Biochemist: The target is a serine hydrolase domain-containing protein from Erysiphaceae.

Target sequence: MASLVGDKAKELETDHNALSTVRKLKILMLHGYTQSGPLFHAKTRALEKLLEKHIPSGNKTSSLPDYPGGVQLIYPTAPFRLSTQEIPGFLADNSDECIDRWAWWTREKDCDKYKGFEQGLSTIASIIRANNGIDGVIGFSQGAAAAALVASLLEPGRRQVFEQMHKKDPQTLAFPEEWCDLNNMIPNGLKFAVAYSGFQPSHPAYQAFFEPKIQTPTLHFIGSLDTVLDETRSRALVEKCISEKSKLVSHPGGHFVPNDKRMVSVLIAFIRECVTDQTQHP

Starting minibinder: DDDDFENAADYLIIDPDLVDSIEEINERAIRKLRELLAMSVEEFLRYIESLMKYNARSNPRMRAGFEAFQRYKNGEITYEEFVEIIEELLK

This is the structural model for those sequences.
């Protein structure tokens, strides 16, 4: 019976959108506070080129059989446009034409609970839906914190954790309704999540994202010279991810996504491991 | 140009969830510089260029230090002269 292979080919052929008939490894790219999709794309162009080189489309030696279309990076812009009043103390005034500054959520002074958090997550859900799902997520800084939240929300069984915890403590966040249909679209969760200079949202209302620990394979990058993010904040996030599927890498830089070949090679190796070993790893 | 873009103003990100002000970032950078100065020559030289370069835009002392490092690297000043400049910047 060639029907299993034939059925998969027939399903692809019956989709008359030519671009959607070729499966790609879809990676959601989440920018940091004050950035945008286009800016984050520009800052990660070297990473994108190396990913495309080492996960190419077609039937090449390095091609992934399950992703004949290669890799697709998706660069959304966060929903909350920041004014200069919302960017404390930085000399952004008259700094070149970069006025395009956005956030996934904001925080009021002396408050660990986030303003616009649910709308930030809803925006991400809409992007995932518009792309017919994703396979992985990569984030930087605030976007890395968001990447961990995305991975958690898409895990099988996580909705039930939210529901039970909310019943016991109504001050904890209820499972976002906009994410319910995404569990059906992505029934096994993400293949991986990557956090560049990430941190854990720590308010008790967000406990259900992190307890039980995130089961999605995660890769964490920390800059040893980072003056913006205290390393203990990144390590707190790592501790909320299952240790058997988590990797932590230090680079000799500051608060940025490292674009040197060594650090990008670590990323590529992790991604390839995650997308080729999932069915064989008990 | 990729080099021009990498020097964009958003190297130094003020996320109030992470840090309250540019002054706090600058204080953390000075503290890291003091820590590096107390280390071996090898460890100091391994990290000092990156620390000063990435903080030079918002921190005049780091900018002066980075310029002095370039003079050391070019042979215009000795290692000892470079360290004296850094120590003076820390006063």
């Amino acid at each position: 019976m060639a029907s299993l292979v034939g059925d998969k080919a027939k399903e692809l052929e019956t989709d008359h959108n030519a671009l959607s008939t070729v499966r790609k490894l879809k990676i959601l790219m989440l920018h940091g506070y004050t950035q945008s999709g286009p800016l984050f794309h520009a800052k990660t162009r070297a990473l994108e080129k190396l990913l495309e080189k080492h996960i190419p489309s077609g039937n090449k030696t390095s091609s992934l059989p399950d992703y004949p279309g290669g890799v697709q990076l998706i660069y959304p812009t966060a929903p909350f446009r920041l004014s200069t009043q919302e960017i404390p103390g930085f000399l952004a005034d008259n700094s070149d034409e970069c006025i395009d500054r956005w956030a996934w959520w904001t925080r009021e002074k002396d408050c660990d609970k986030y303003k616009g958090f649910e709308q930030g997550l809803s925006t991400i859900a809409s992007i995932i839906r518009a792309n017919n799902g994703i396979d992985g997520v990569i984030g930087f800084s605030q976007g890395a914190a968001a990447a961990a939240l995305v991975a958690s929300l898409l895990e099988p069984g996580r909705r039930q954790v939210f529901e039970q915890m909310h019943k016991k403590d109504p001050q904890t966040l209820a499972f976002p309704e906009e994410w319910c249909d995404l569990n059906n679209m992505i029934p096994n969760g993400l293949k991986f999540a990557v956090a560049y200079s990430g941190f854990q949202p720590s308010h008790p209302a967000y406990q259900a994202f992190f307890e039980p620990k995130i089961q999605t394979p995660t890769l964490h990058f920390i800059g040893s010279l980072d003056t913006v993010l205290d390393e203990t904040r990144s390590r707190a996030l790592v501790e909320k991810c299952i240790s058997e599927k988590s990797k932590l890498v230090s680079h000799p830089g500051g608060h940025f996504v490292p674009n040197d070949k060594r650090m990008v090679s670590v990323l590529i190796a992790f991604i390839r491991e995650c997308v080729t070993d999932q069915t064989q790893h008990p | 140009d990729d080099d021009d873009f990498e020097n964009a103003a958003d190297y130094l990100i003020i996320d109030p969830d992470l840090v309250d002000s540019i002054e706090e970032i600058n204080e953390r950078a000075i503290r890291k510089l003091r820590e590096l100065l107390a280390m071996s020559v090898e460890e100091f030289l391994r990290y000092i260029e990156s620390l000063m370069k990435y903080n030079a835009r918002s921190n005049p002392r780091m900018r002066a230090g980075f310029e002095a490092f370039q003079r050391y690297k070019n042979g215009e000043i000795t290692y000892e002269e470079f360290v004296e400049i850094i120590e003076e910047l820390l006063k």

Structural biologist: All structures and effects here are predictions, and none rests on a binding measurement.

Biochemist: The binder's loop residue Ile14 rests on target Pro88, while Ala38 in helix 1 has no stable contact. So if I introduce Ile14Val/Ala38Lys, does predicted binding go down?

Structural biologist: No, it goes up, and this becomes the running best. Val14 only grazes target Tyr33 and Pro88, and Lys38 stays off the interface. Binder Ile13 trades target Phe140 for Thr34 and Ile87, and binder Ile25 gains target Thr227. The loop may settle better, but neither replacement can be credited alone.

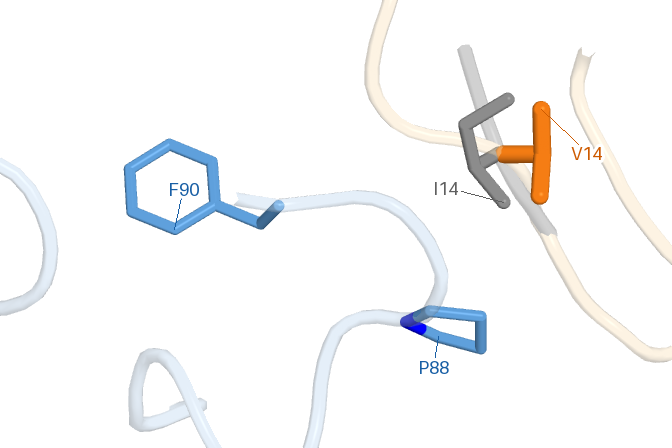
Ile14Val near target Pro88 and Phe90, with the old side chain gray, the new one orange and target residues blue. Here and below, any dashes link polar atoms that lie close in one sampled model; only those that persist from model to model count as bonds in the text.

Biochemist: Leu18, in the same loop, lies against target Phe199, Val228 and Leu229. Does Leu18Gln weaken binding in the prediction?

Structural biologist: Yes, greatly, so Leu18 stays. Glutamine keeps the same three neighbours, but all are hydrophobic. Its amide probably gives up water without finding hydrogen-bond partners in return.

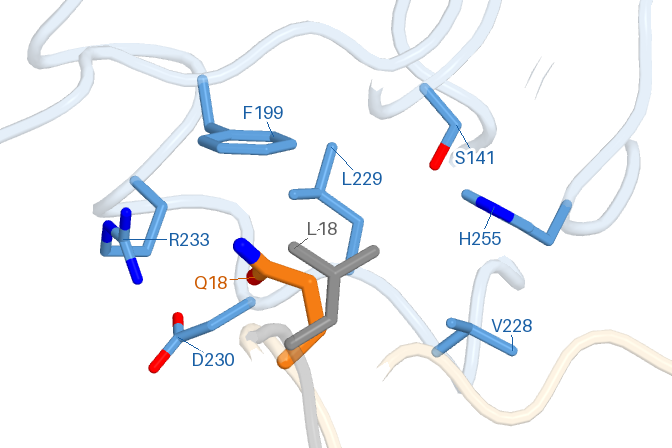
Leu18Gln with target Phe199, Val228 and Leu229.

Biochemist: Lys32 in helix 1 hydrogen-bonds to the backbone of target Ser224 and touches Leu225 and Thr227. Would Lys32Phe be considered affinity-maturing?

Structural biologist: No, it sharply erodes predicted affinity and is dropped. Phenylalanine still meets target Leu225 and Thr227, but the hydrogen bond disappears and the binder shifts. Lysine likely suits this spot by combining a greasy stem with a tip that donates hydrogen bonds.

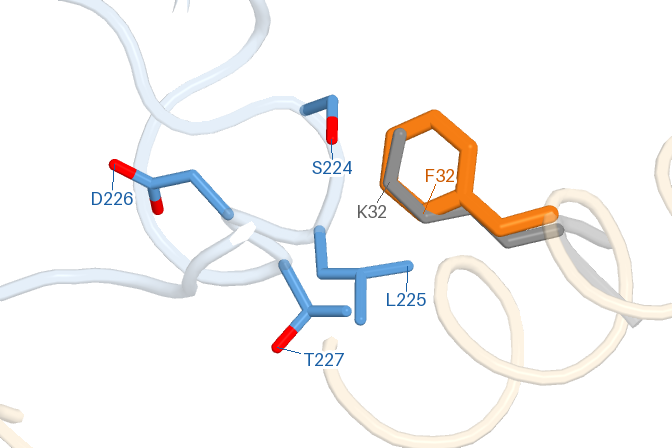
Lys32Phe beside target Ser224, Leu225 and Thr227.

Biochemist: Ser50 in helix 2 brushes target Leu225, while Ile48 in that helix and Phe69 in helix 3 make no lasting contact. What happens to binding with Ile48Val/Ser50Asn/Phe69Tyr?

Structural biologist: It is predicted to improve, and all three join the running best. Asn50 still only brushes target Leu225, and the other two remain off the interface, so the contacts don't explain the gain.

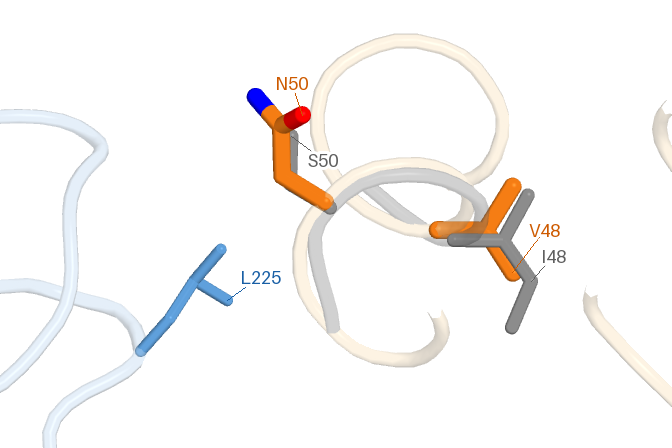
Ser50Asn and Ile48Val with target Leu225.

Biochemist: The binder's loop residue Leu12 has no regular partner on the target. Does Leu12Pro reduce affinity?

Structural biologist: No, computed affinity increases, making this the running best. Pro12 lightly touches target Thr227 and Val228, and the binder repositions. Its Asp10 gains target Phe256, Ile25 gains Val228, and Asn50 hydrogen-bonds to the backbone of target Pro252, although binder Tyr54 loses some contacts. Proline restricts the backbone, which may hold the loop in a shape that fits.

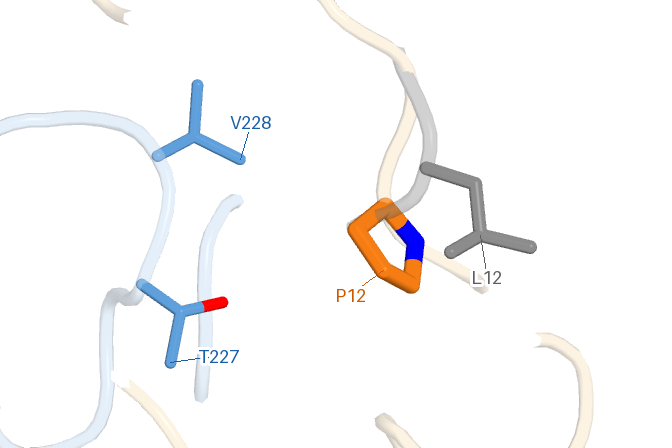
Leu12Pro near target Thr227 and Val228.

Biochemist: The binder's loop residue Glu6 forms a salt bridge with target Arg45 and a backbone hydrogen bond with Asn259. In helix 2, Asn50 has its new hydrogen bond and Asn55 skims target Thr227. If I introduce Glu6Trp/Asn50Phe/Asn55Tyr, does binding go down?

Structural biologist: Yes, the prediction drops steeply, and none is kept. Phe50 lies against target Leu225, Gly254 and Phe256, and Tyr55 hydrogen-bonds to Thr227, but Trp6 loses touch and the Pro252 bond is gone. The added aromatic contact apparently cannot repay the lost polar links.

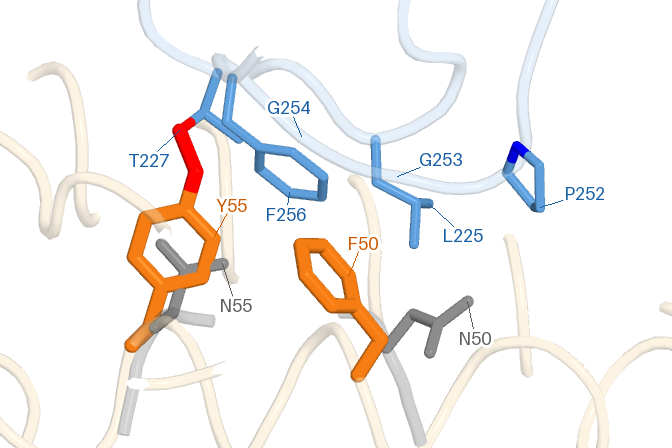
Asn50Phe and Asn55Tyr with target Leu225, Thr227, Pro252, Gly254 and Phe256.

Biochemist: Asp4, near the binder's N-terminus, grazes target Ala46. Arg28 in helix 1 hydrogen-bonds to the backbone of target Thr227 and Val228. Does Asp4Ile/Arg28Glu weaken binding?

Structural biologist: Yes, severely in the prediction, so the running best stands. The variant cannot be placed reliably, leaving no contacts to read. Glutamate cannot donate hydrogen bonds to backbone carbonyls as arginine can, a plausible cause, though Asp4Ile may contribute.

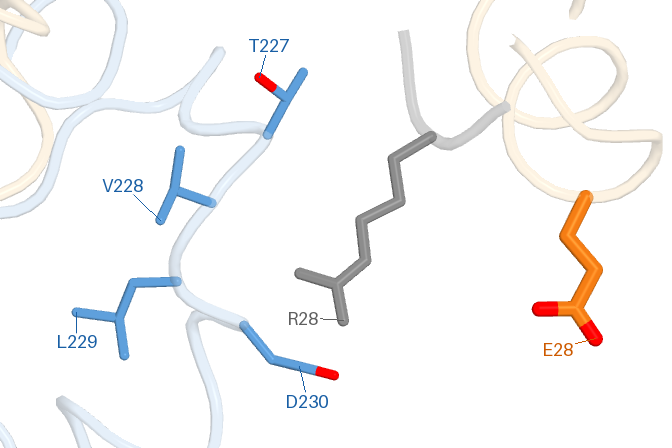
Arg28Glu laid onto the earlier design's pose, with target Thr227, Val228, Leu229 and Asp230.

Biochemist: Ile25 in helix 1 sits against target Thr227 and Val228. Would Ile25Ala count as affinity-maturing?

Structural biologist: No, it erodes modelled affinity, though less than the other setbacks so far, and Ile25 stays. Alanine no longer reaches the target. The binder moves, its Arg28 losing the bond to target Thr227 and its Lys32 leaving Leu225. Isoleucine's bulk probably helps seat the helix.

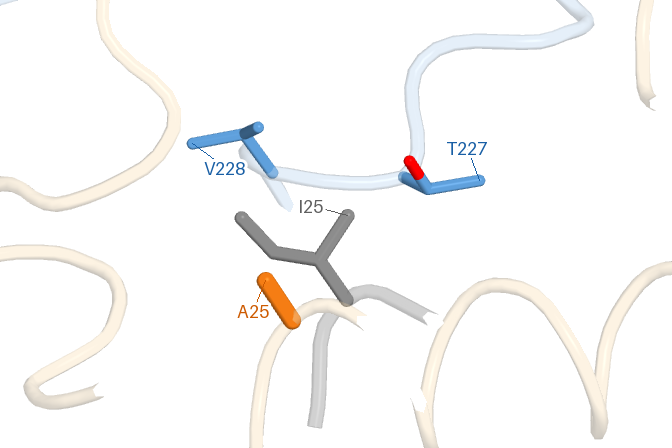
Ile25Ala opposite target Thr227 and Val228.

Biochemist: In the binder's loop, Asp10 pairs with target Lys43 and touches Phe256, Tyr11 brushes target Arg101, and Asp15 rests on target Tyr33. What happens with Asp10Tyr/Tyr11Trp/Asp15Met?

Structural biologist: Predicted binding deteriorates badly, and the set is discarded. Met15 keeps target Tyr33 and adds Gln142, but neither new aromatic holds a contact. The binder shifts, and its Leu18 leaves target Val228. Losing the Lys43 salt bridge may matter, but this trial cannot separate the causes.

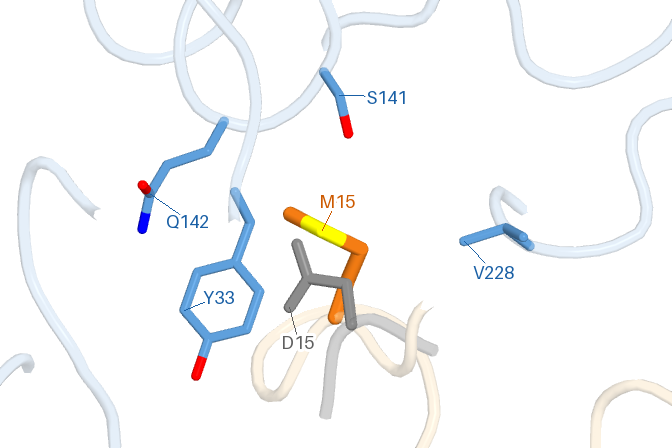
Asp15Met with target Tyr33, Ser141, Gln142 and Val228.

Biochemist: The binder's Asp1 has no stable contact, Val14 now leans on target Pro88, and Leu51 in helix 2 meets target Leu225. Does Asp1Pro/Val14Asn/Leu51Met reduce affinity?

Structural biologist: Yes, predicted affinity falls a long way, and nothing carries forward. No dependable arrangement of the complex emerges. Polar asparagine may be a poor partner for the proline ring, but the other replacements could also be responsible.

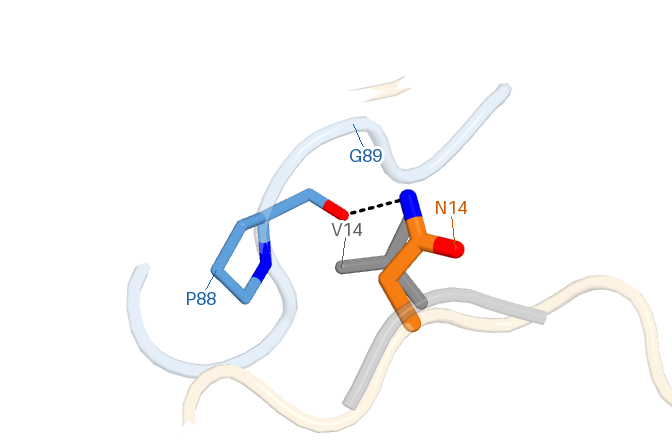
Val14Asn beside target Pro88 and Gly89.

Biochemist: Binder Lys32 bonds to target Ser224, and Leu51 touches target Leu225. Tyr54 in helix 2 covers target Gly254, His255 and Phe256, hydrogen-bonding to the His255 backbone. If I introduce Lys32Val/Leu51Asn/Tyr54Phe, does binding go down?

Structural biologist: Yes, it drops heavily in the model, so the running best is unchanged. The binder shifts: Val32 retains only target Leu225, Asn51 skims Gly254 and Phe256, and Phe54 disengages. Removing the lysine amine and tyrosine hydroxyl probably costs two anchors, while Asn51 gives up a hydrophobic contact.

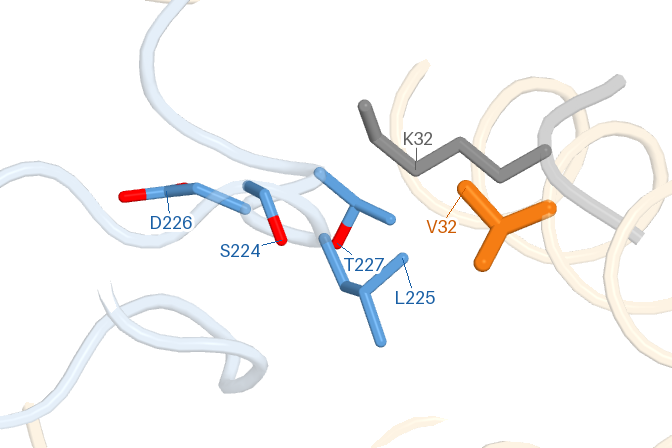
Lys32Val with target Ser224, Leu225 and Thr227.

Biochemist: Back to binder Leu18, among target Phe199, Val228 and Leu229. Does Leu18Phe weaken binding?

Structural biologist: Yes, by a wide predicted margin, and leucine is retained. The ring keeps those neighbours and adds target Arg233, so lost contact is no explanation. Taken with the glutamine result, this suggests the site needs leucine's size and shape as well as its hydrophobicity.

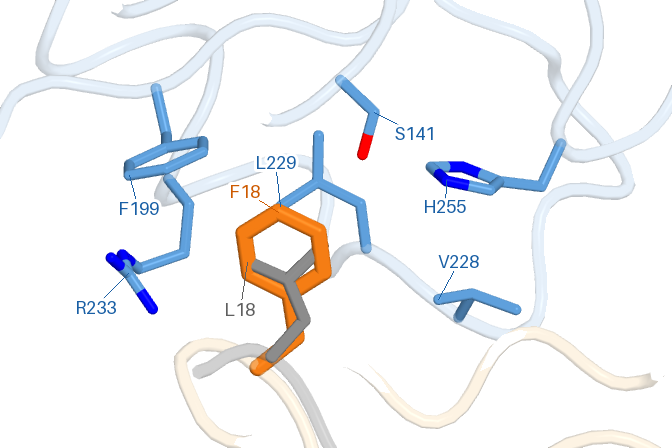
Leu18Phe among target Phe199, Val228, Leu229 and Arg233.

Biochemist: In the binder's loop, Asp2 has no steady partner, Asp10 pairs with target Lys43, and Val19 grazes target Val228. Would Asp2Tyr/Asp10Glu/Val19Phe mature affinity?

Structural biologist: No, expected affinity erodes substantially, and these are set aside. Tyr2 brushes target Asn259, while Glu10 touches Lys43 without a salt bridge and loses Phe256. The binder moves, with Phe19 settling on target Val228 as Leu18 leaves it. The ring may displace a better contact, and keeping the charge at position 10 does not preserve the pairing here.

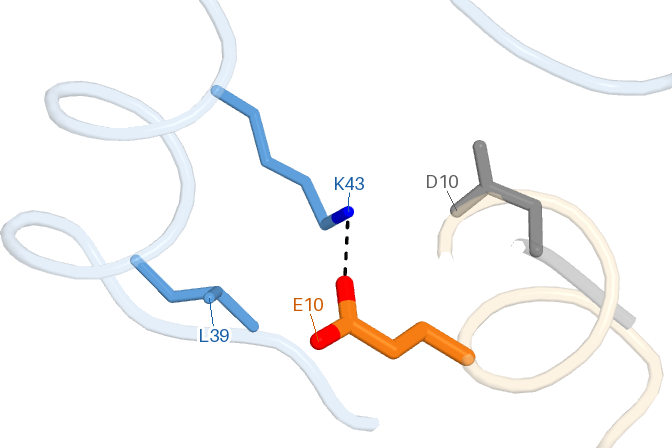
Asp10Glu near target Leu39 and Lys43, with the old binder laid onto the new pose.

Biochemist: Binder Asp15 rests on target Tyr33, Tyr47 in helix 2 spans target Leu225 and Pro252, and Tyr54 bonds to the backbone of target His255. What happens with Asp15Ser/Tyr47Val/Tyr54Trp?

Structural biologist: Predicted binding deteriorates greatly, so the running best remains. Ser15 and Val47 make only glancing contacts, and Trp54 keeps target Gly254 and Phe256 but loses His255. The binder shifts, and its Asp17 loses a hydrogen bond to target Tyr114. Several small losses probably add up.

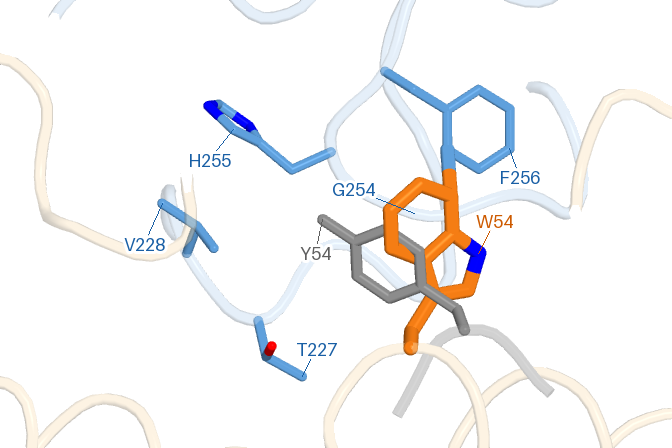
Tyr54Trp with target Gly254, His255 and Phe256.

Biochemist: Which design is best overall?

Structural biologist: The one carrying Leu12Pro/Ile14Val/Ala38Lys/Ile48Val/Ser50Asn/Phe69Tyr. It is predicted to bind far better than the start, with a confidently modelled interface.

Its sequence: DDDDFENAADYPIVDPDLVDSIEEINERAIRKLRELLKMSVEEFLRYVENLMKYNARSNPRMRAGFEAYQRYKNGEITYEEFVEIIEELLK

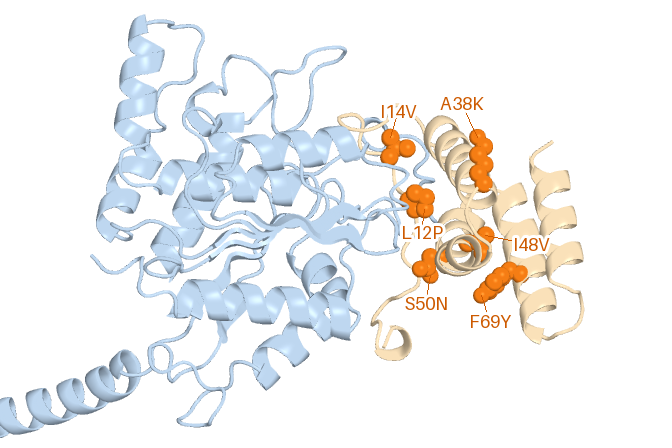
The final complex, target pale blue and binder pale orange, with side chains that differ from the start as orange spheres.

Biochemist: What does this target want from a binder?

Structural biologist: Single replacements give the clearest lessons. The predictions favor proline at binder position 12, leucine at 18 against target Phe199, Val228 and Leu229, a substantial hydrophobic side chain such as isoleucine at 25, and lysine at 32 to reach the backbone of target Ser224.

Less directly, they favor binder Arg28, Asn50 and Tyr54 for hydrogen bonds to the target's backbone, Tyr47 and Leu51 against target Leu225, and Val14 against target Pro88. Acidic Glu6 and Asp10 in the binder's loop complement target Arg45 and Lys43. Binder Asp17 engages target Arg107, Tyr114 and Arg233, though no trial replaces it.

They disfavor a polar or bulkier residue at 18, trimming 25, and trading salt bridges or hydrogen bonds for aromatic bulk, even where that adds contacts.